Designing a minibinder for a clostridial Stage 0 sporulation protein A homolog

Target, the Stage 0 sporulation protein A homolog from Clostridia: MLQLGICDDDKHMLTYLTKLCSGILPEAGIEAFYNGMDLLSSSTEFDIILMDISMGKMNGLETIKQLRSRTPSRTPHRPAVIFITAYDDYVFDAFDLFAFQYLLKPLDEEKFEKILKMAAAECEEHTDEKALFFHTKTDHIRVCPSQIFYVESNLRKVVIHTEKEAFEIYATMNDLEKHLGSRFYRCHRGFLVNLEKINSYNRQTIGLTDGSSLLLSKTRYSEFVDTYMHFLKRGEQ

Starting binder: RRRRRRRRERRELLQELFLFRYFYRGEDPEFDELYAEFKKVYKEIKGGGSTEENEEKLEAIMKKLKPVIEKLMKELQ

Folding the sequences together gives this model.
Amino acid sequence: MLQLGICDDDKHMLTYLTKLCSGILPEAGIEAFYNGMDLLSSSTEFDIILMDISMGKMNGLETIKQLRSRTPSRTPHRPAVIFITAYDDYVFDAFDLFAFQYLLKPLDEEKFEKILKMAAAECEEHTDEKALFFHTKTDHIRVCPSQIFYVESNLRKVVIHTEKEAFEIYATMNDLEKHLGSRFYRCHRGFLVNLEKINSYNRQTIGLTDGSSLLLSKTRYSEFVDTYMHFLKRGEQ
Amino acid sequence: RRRRRRRRERRELLQELFLFRYFYRGEDPEFDELYAEFKKVYKEIKGGGSTEENEEKLEAIMKKLKPVIEKLMKELQ
């Protein structure tokens, strides 16, 4: 279920936008905020934020700057931010924050509907990831591929390194490579890396966002660079 | 009437720029140069007012920007 945040210090505007969004996305959860500090204090992880810029205590640009500082460098576009404001003075500031759109008041409802549906469709593509079930000797573990940093071989087993924990299963690296798909790259016969988790690389190693360092085979360096560059261009989809 | 058309065309390009920036994470020197020029002239119009000269300059930059954006967005597909 999509989570939509709306932030504007004008009560009538909040009521209007809430009604409009409920009609366009009837299954979305909607929370309204009168100021940026309340939005930042919310425990909800929003998929889409509608943000007014001119608010008294903390303007909408600063609110989004703080929100963006919480995310890894590879997700500057999350959540999808749509600025809705009376002023066009901040267009390039919004552009530099990777806003999804910048719309002027009074709102063109037909244009807004198209933009909101486009943002929602983008979020749904990323939430269609199916969880995988792994069986260890003692446990059943549910993991989404996006939670996996890398897989490493250990004799007849593989070790799956996730955000929460690492665990072993009886499987081959070839089996995991096939099942995990093109989001993962076999950078070494003993390692399968999640391309989304890469922070740095050189001819011998790949550095991950969790601080891990993996070996990169000399013979795979050129293919890896081509694959990773292609992934970076497509990953913004 | 001409002013309304120019404003609409600028808004449409800005919308395309936002989507481009949101989805495209690569670097392209041609885009960077044109974007810097667009930003400069756009700010001149907003700050110092519209003249036929700077409006024509902005339109020329927009005509160059649009096909570059389309080419780079094609690479994502």

All structures and effects on binding described here are computer predictions, not measurements.

1. What do Phe18Val and Arg21Val, both in the binder's first helix, do to the starting design? They are predicted to weaken binding. Val18 loses the phenylalanine's contacts with target Val91, Ala94 and Tyr102, while Val21 only grazes Phe95, where arginine lay against Phe95 and Phe98. The binder shifts, perhaps because two short side chains underfill this hydrophobic surface. The starting design remains the parent, the design each new mutant is built from and compared with.

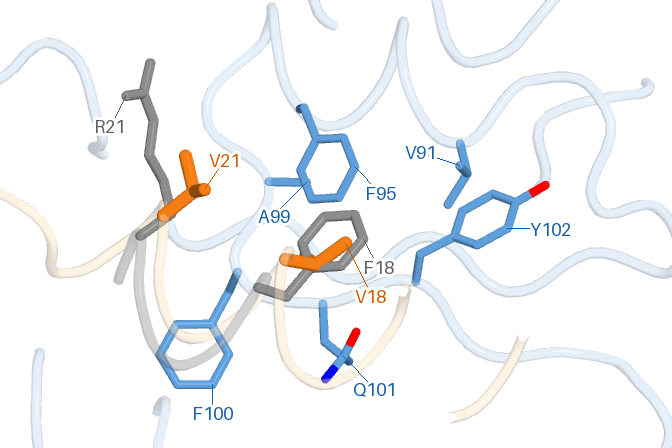
Phe18Val and Arg21Val near target Val91, Phe95 and Tyr102, with old side chains gray, new ones orange and target residues blue. Only one of the repeated predictions is pictured each time, with dashes for its possible hydrogen bonds; the description keeps to bonds found in a majority of the models.

2. How does the first helix take Phe18Met with Phe23Tyr? The pair is predicted to be neutral and is not kept. Flexible, nonpolar Met18 preserves the old contacts except target Val91, and Tyr23 adds a hydrogen bond to target Glu122 without evident net gain.

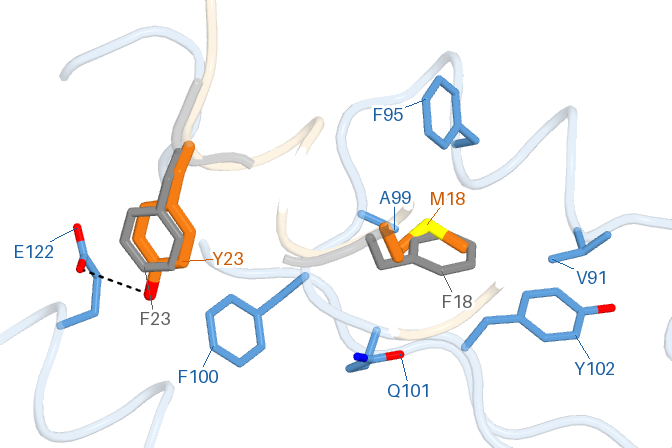
Phe18Met and Phe23Tyr with target Phe95, Tyr102 and Glu122.

3. What about the neighbouring swaps Arg21Glu and Tyr22Phe? This mutant scores far below the parent and cannot be placed reliably on the target. Glutamate puts a shorter, acidic side chain where arginine met target Phe95 and Phe98, and phenylalanine lacks the hydroxyl that bonded to the backbone of target His77. Either could be responsible.

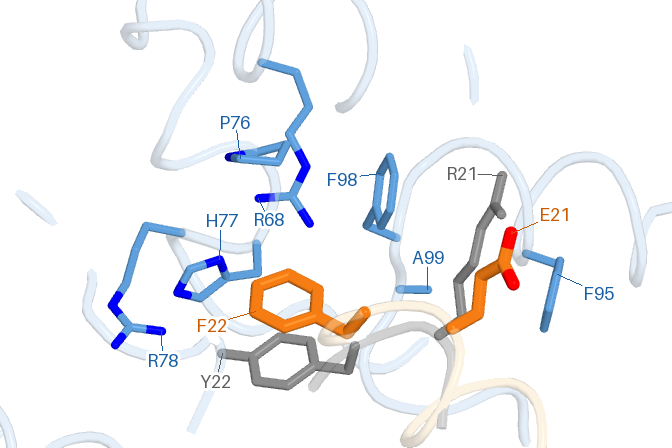
Arg21Glu and Tyr22Phe overlaid on the parent's pose, near target His77, Phe95 and Phe98.

4. Suppose Leu19Asn in the first helix joins Tyr42Ile in the second? They are predicted to be strongly deleterious, leaving no dependable model of the complex. In the parent, Leu19 rests against target Phe100 and Met118, and Tyr42 against Phe92. A polar amide probably suits the first patch poorly, though losing the ring at 42 may also matter.

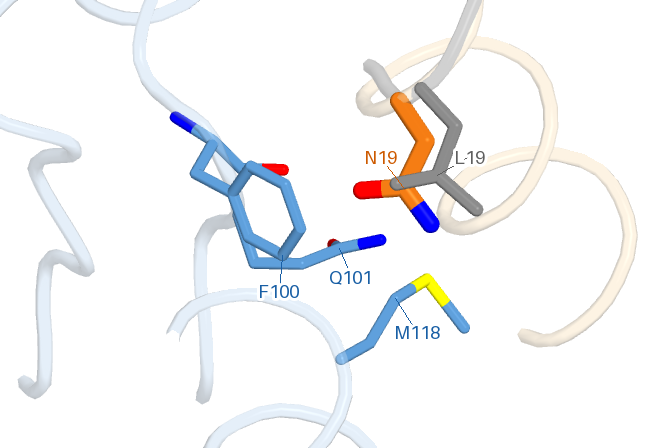
Leu19Asn overlaid on the parent's pose, beside target Phe100 and Met118.

5. What follows from Arg25Tyr, in the loop after the first helix, and Glu75Leu, in the third helix? Predicted binding is essentially unchanged, so the parent stays. The binder moves, trading Arg25's hydrogen bond to target His77 for contact between Tyr25 and target His179. Leu75 reaches target Phe133, where glutamate had no steady partner. Gains and losses may cancel.

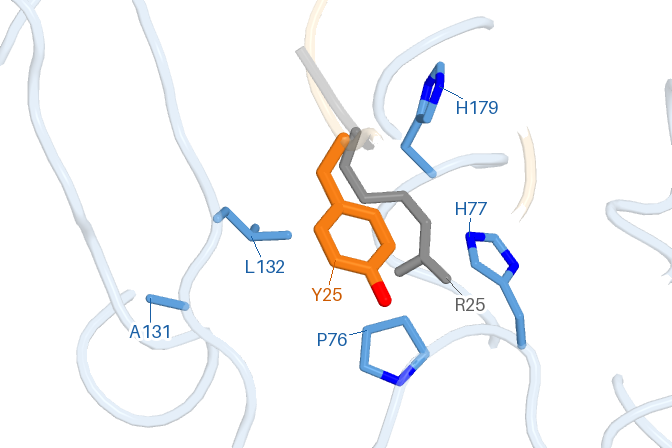
Arg25Tyr with target His77 and His179.

6. And Arg25Glu, paired with Lys39Met in the second helix? The mutant scores below the parent. The binder again settles differently: Glu25 meets target Lys130 instead of His77, and position 39 moves from target Phe92 to Phe95. Binder Tyr35 also leaves Phe92, so poorer coverage of that ring may outweigh the hydrogen bonds gained elsewhere.

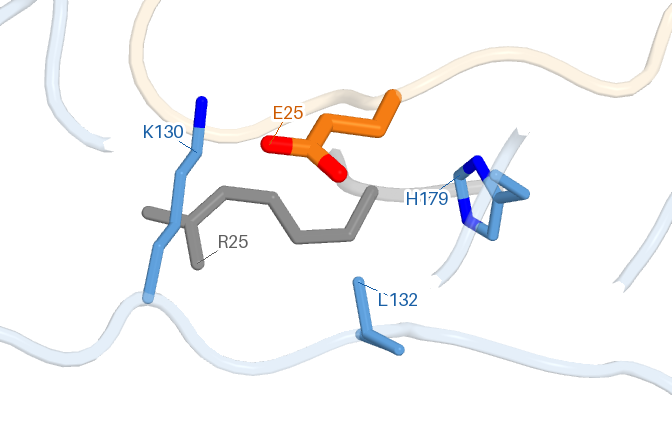
Arg25Glu with target Lys130, Leu132 and His179.

7. How do Leu19Tyr and Tyr22His fare in the first helix? They are predicted to weaken binding sharply, and the binder's placement becomes uncertain. Tyrosine may be too bulky for leucine's place against target Phe100 and Met118, while the smaller, more polar histidine may cover target His77, Ala80 and Phe100 less well.

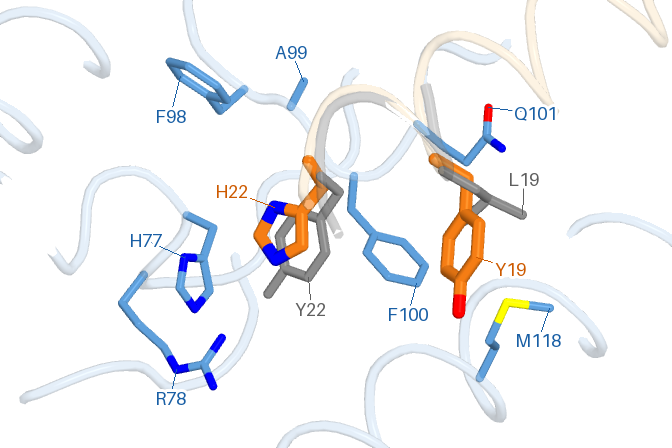
Leu19Tyr and Tyr22His overlaid on the parent's pose, near target His77, Phe100 and Met118.

8. What happens with Leu19Ile and Phe23Trp? The pair is predicted to be deleterious, again without a trustworthy bound structure. Isoleucine keeps leucine's size but branches nearer the backbone, and tryptophan enlarges the ring beside target Glu122. Shape may matter at 19 as well as hydrophobicity, but the two swaps cannot be separated.

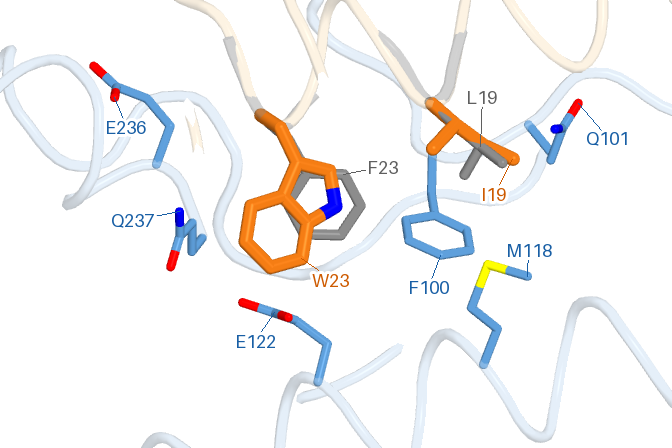
Leu19Ile and Phe23Trp overlaid on the parent's pose, near target Phe100, Met118 and Glu122.

9. What is the effect of Phe23Leu with Lys46Arg in the second helix? Binding is predicted to weaken. Leu23 still touches target Glu122, and Arg46 forms salt bridges with target Asp88 and Asp89, where lysine paired with Asp88 and lay against it. The contacts do not clearly explain the decline.

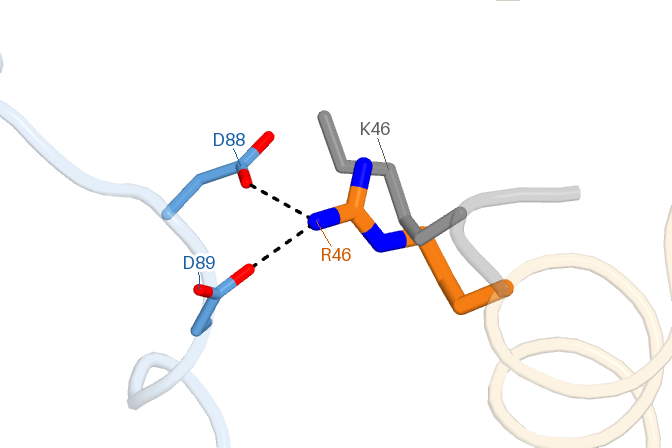
Lys46Arg with target Asp88 and Asp89.

10. Where does Phe18Ile lead when combined with Gly26Glu in the loop? This mutant scores far above the parent and replaces it. Ile18 gives up target Tyr102 but keeps Val91, Ala94, Phe95, Ala99 and Gln101. Binder Leu14 now reaches target Phe92, and binder Gln15 gains hydrogen bonds to target Lys111 and the Tyr102 backbone. Isoleucine may let the helix seat better while still reaching Val91, which valine and methionine missed. Glu26 has no steady target contact, but an indirect contribution cannot be excluded.

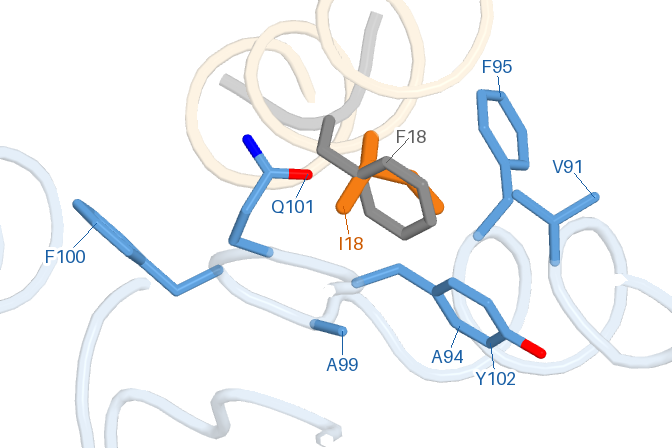
Phe18Ile among target Val91, Ala94, Phe95, Ala99 and Gln101.

11. What do Arg11Met in the first helix and Glu70Lys in the third do to this new parent? They are predicted to strengthen binding, and both are carried forward. Arg11 touched target Leu104, whereas Met11 touches Tyr102 as well, and an uncharged side chain plausibly suits these neighbours better. Position 70 has no steady target contact before or after, so its share is unknown.

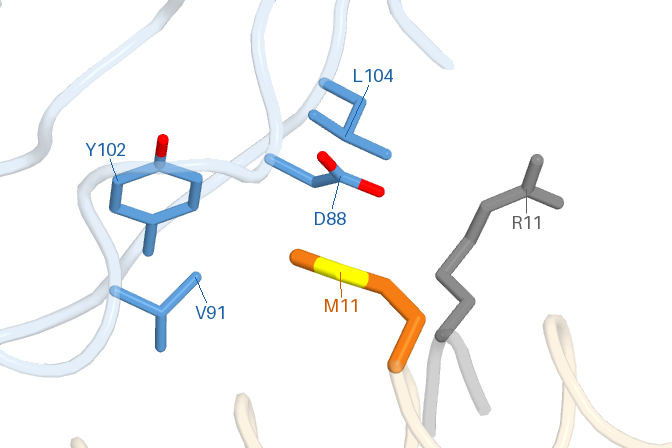
Arg11Met with target Tyr102 and Leu104.

12. What if Tyr22Phe and Arg25Glu are now made together? The mutant scores level with the parent, which is retained. Phe22 loses target Ala80 but keeps His77, Ala99, Phe100 and Glu122, and Glu25 gives up target Phe98 while hydrogen-bonding to His77. The hydroxyl at 22 looks dispensable here, which casts suspicion on Arg21Glu in mutant 3, although that had a different parent.

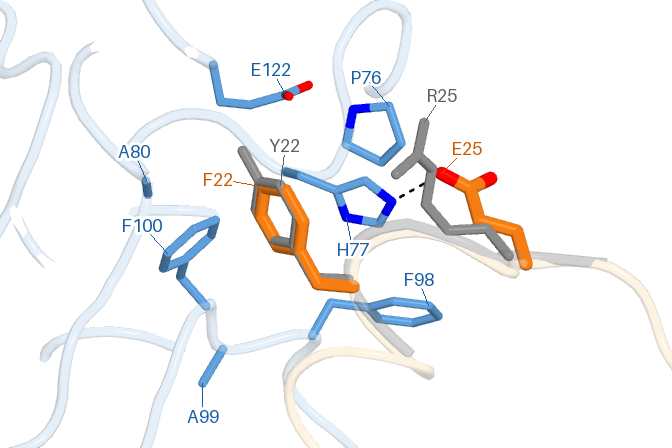
Tyr22Phe and Arg25Glu with target His77, Phe98 and Phe100.

13. How does the binder respond to Leu17Ala in the first helix and Tyr35Lys in the second? A large loss of binding is predicted. Ala17 scarcely reaches target Phe95, which leucine covered. Lys35 keeps Phe95 and forms a salt bridge with target Asp96, but loses Phe92, as does binder Lys43. The new charge pair apparently cannot make up for thinner hydrophobic cover.

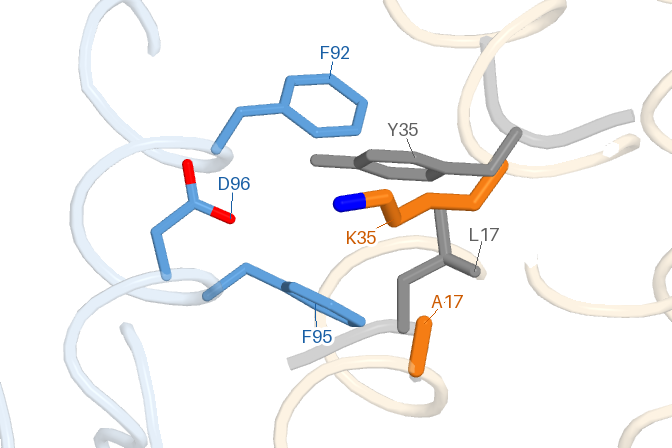
Leu17Ala and Tyr35Lys with target Phe92, Phe95 and Asp96.

14. And if Tyr35Lys comes with Gln15Asn in the first helix instead? The mutant scores below the parent. Asn15 maintains the hydrogen bonds to target Gln101, Tyr102 and Lys111, and Lys35 touches both Phe92 and Phe95, though binder Lys43 again loses Phe92. Lysine may be a poor substitute for a ring against these phenylalanines, but a cost from the shorter Asn15 is also possible.

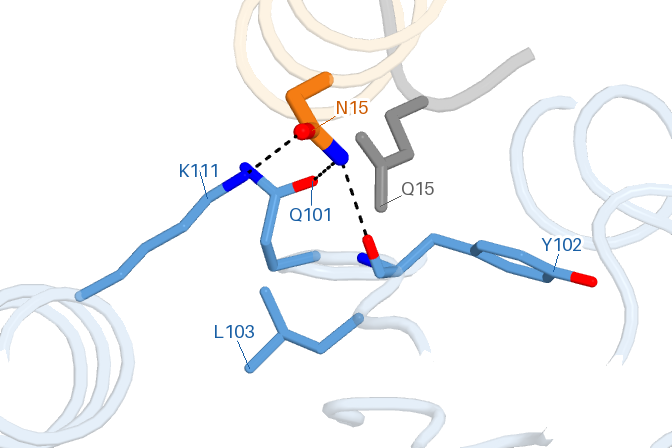
Gln15Asn with target Gln101, Tyr102 and Lys111.

15. What comes of Leu17Ile with Phe38Tyr in the second helix? The swaps are predicted to be neutral and are set aside. Ile17 still lies against target Phe95, suggesting that either isomer supplies enough nonpolar bulk. Tyr38 loses phenylalanine's contact with target Phe92, while binder Met11 gains one with Val91.

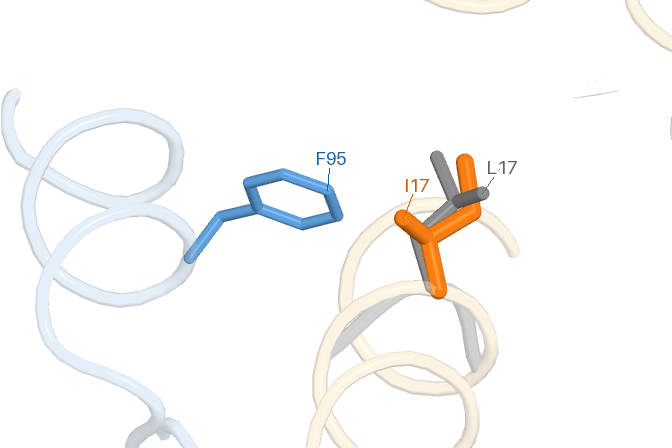
Leu17Ile beside target Phe95.

16. How does Phe23Tyr fare alongside Lys43Leu in the second helix? It makes little difference to predicted binding, and the parent stands. Tyr23 keeps target Glu122 but loses Phe100, and Leu43 touches target Phe92 as lysine did. New hydrogen bonds from binder Tyr22 and Arg25 to the target backbone bring no evident net benefit.

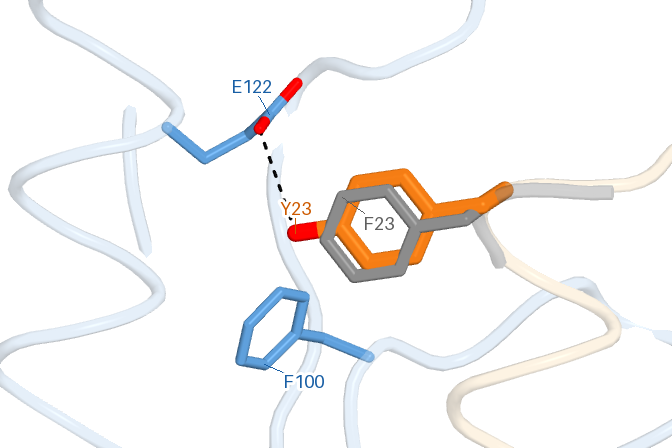
Phe23Tyr with target Phe100 and Glu122.

The best design is mutant 11, which carries Arg11Met, Phe18Ile, Gly26Glu and Glu70Lys. It scores far above the starting binder, and its interface is predicted with confidence.

Final binder: RRRRRRRRERMELLQELILFRYFYREEDPEFDELYAEFKKVYKEIKGGGSTEENEEKLEAIMKKLKPVIKKLMKELQ

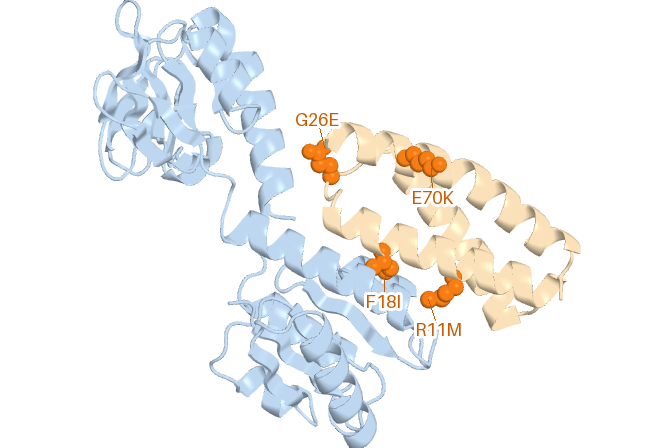
The final complex, with the target pale blue, the binder pale orange and side chains that differ from the start shown as orange spheres.

What does this target want? The predictions favor well-fitted nonpolar side chains along the binder's first helix: methionine at 11 against target Tyr102 and Leu104, leucine or isoleucine at 17 against Phe95, isoleucine at 18 between Val91 and Gln101, and leucine at 19 against Phe100 and Met118. They also favor phenylalanine or tyrosine at 22 and 23. Binder Gln15 supplies hydrogen bonds, and Arg21 lies against target Phe95 and Phe98. In the second helix, Tyr35, Phe38 and Tyr42 gather around target Phe92, while Lys46 pairs with Asp88 and Asp89.

The predictions argue against replacing Leu19 or Arg21, shrinking 17 to alanine or 18 to valine, and putting lysine at 35. Extra salt bridges or hydrogen bonds are no guarantee of improvement. Because every swap was tested in a pair, each single-position preference remains an inference.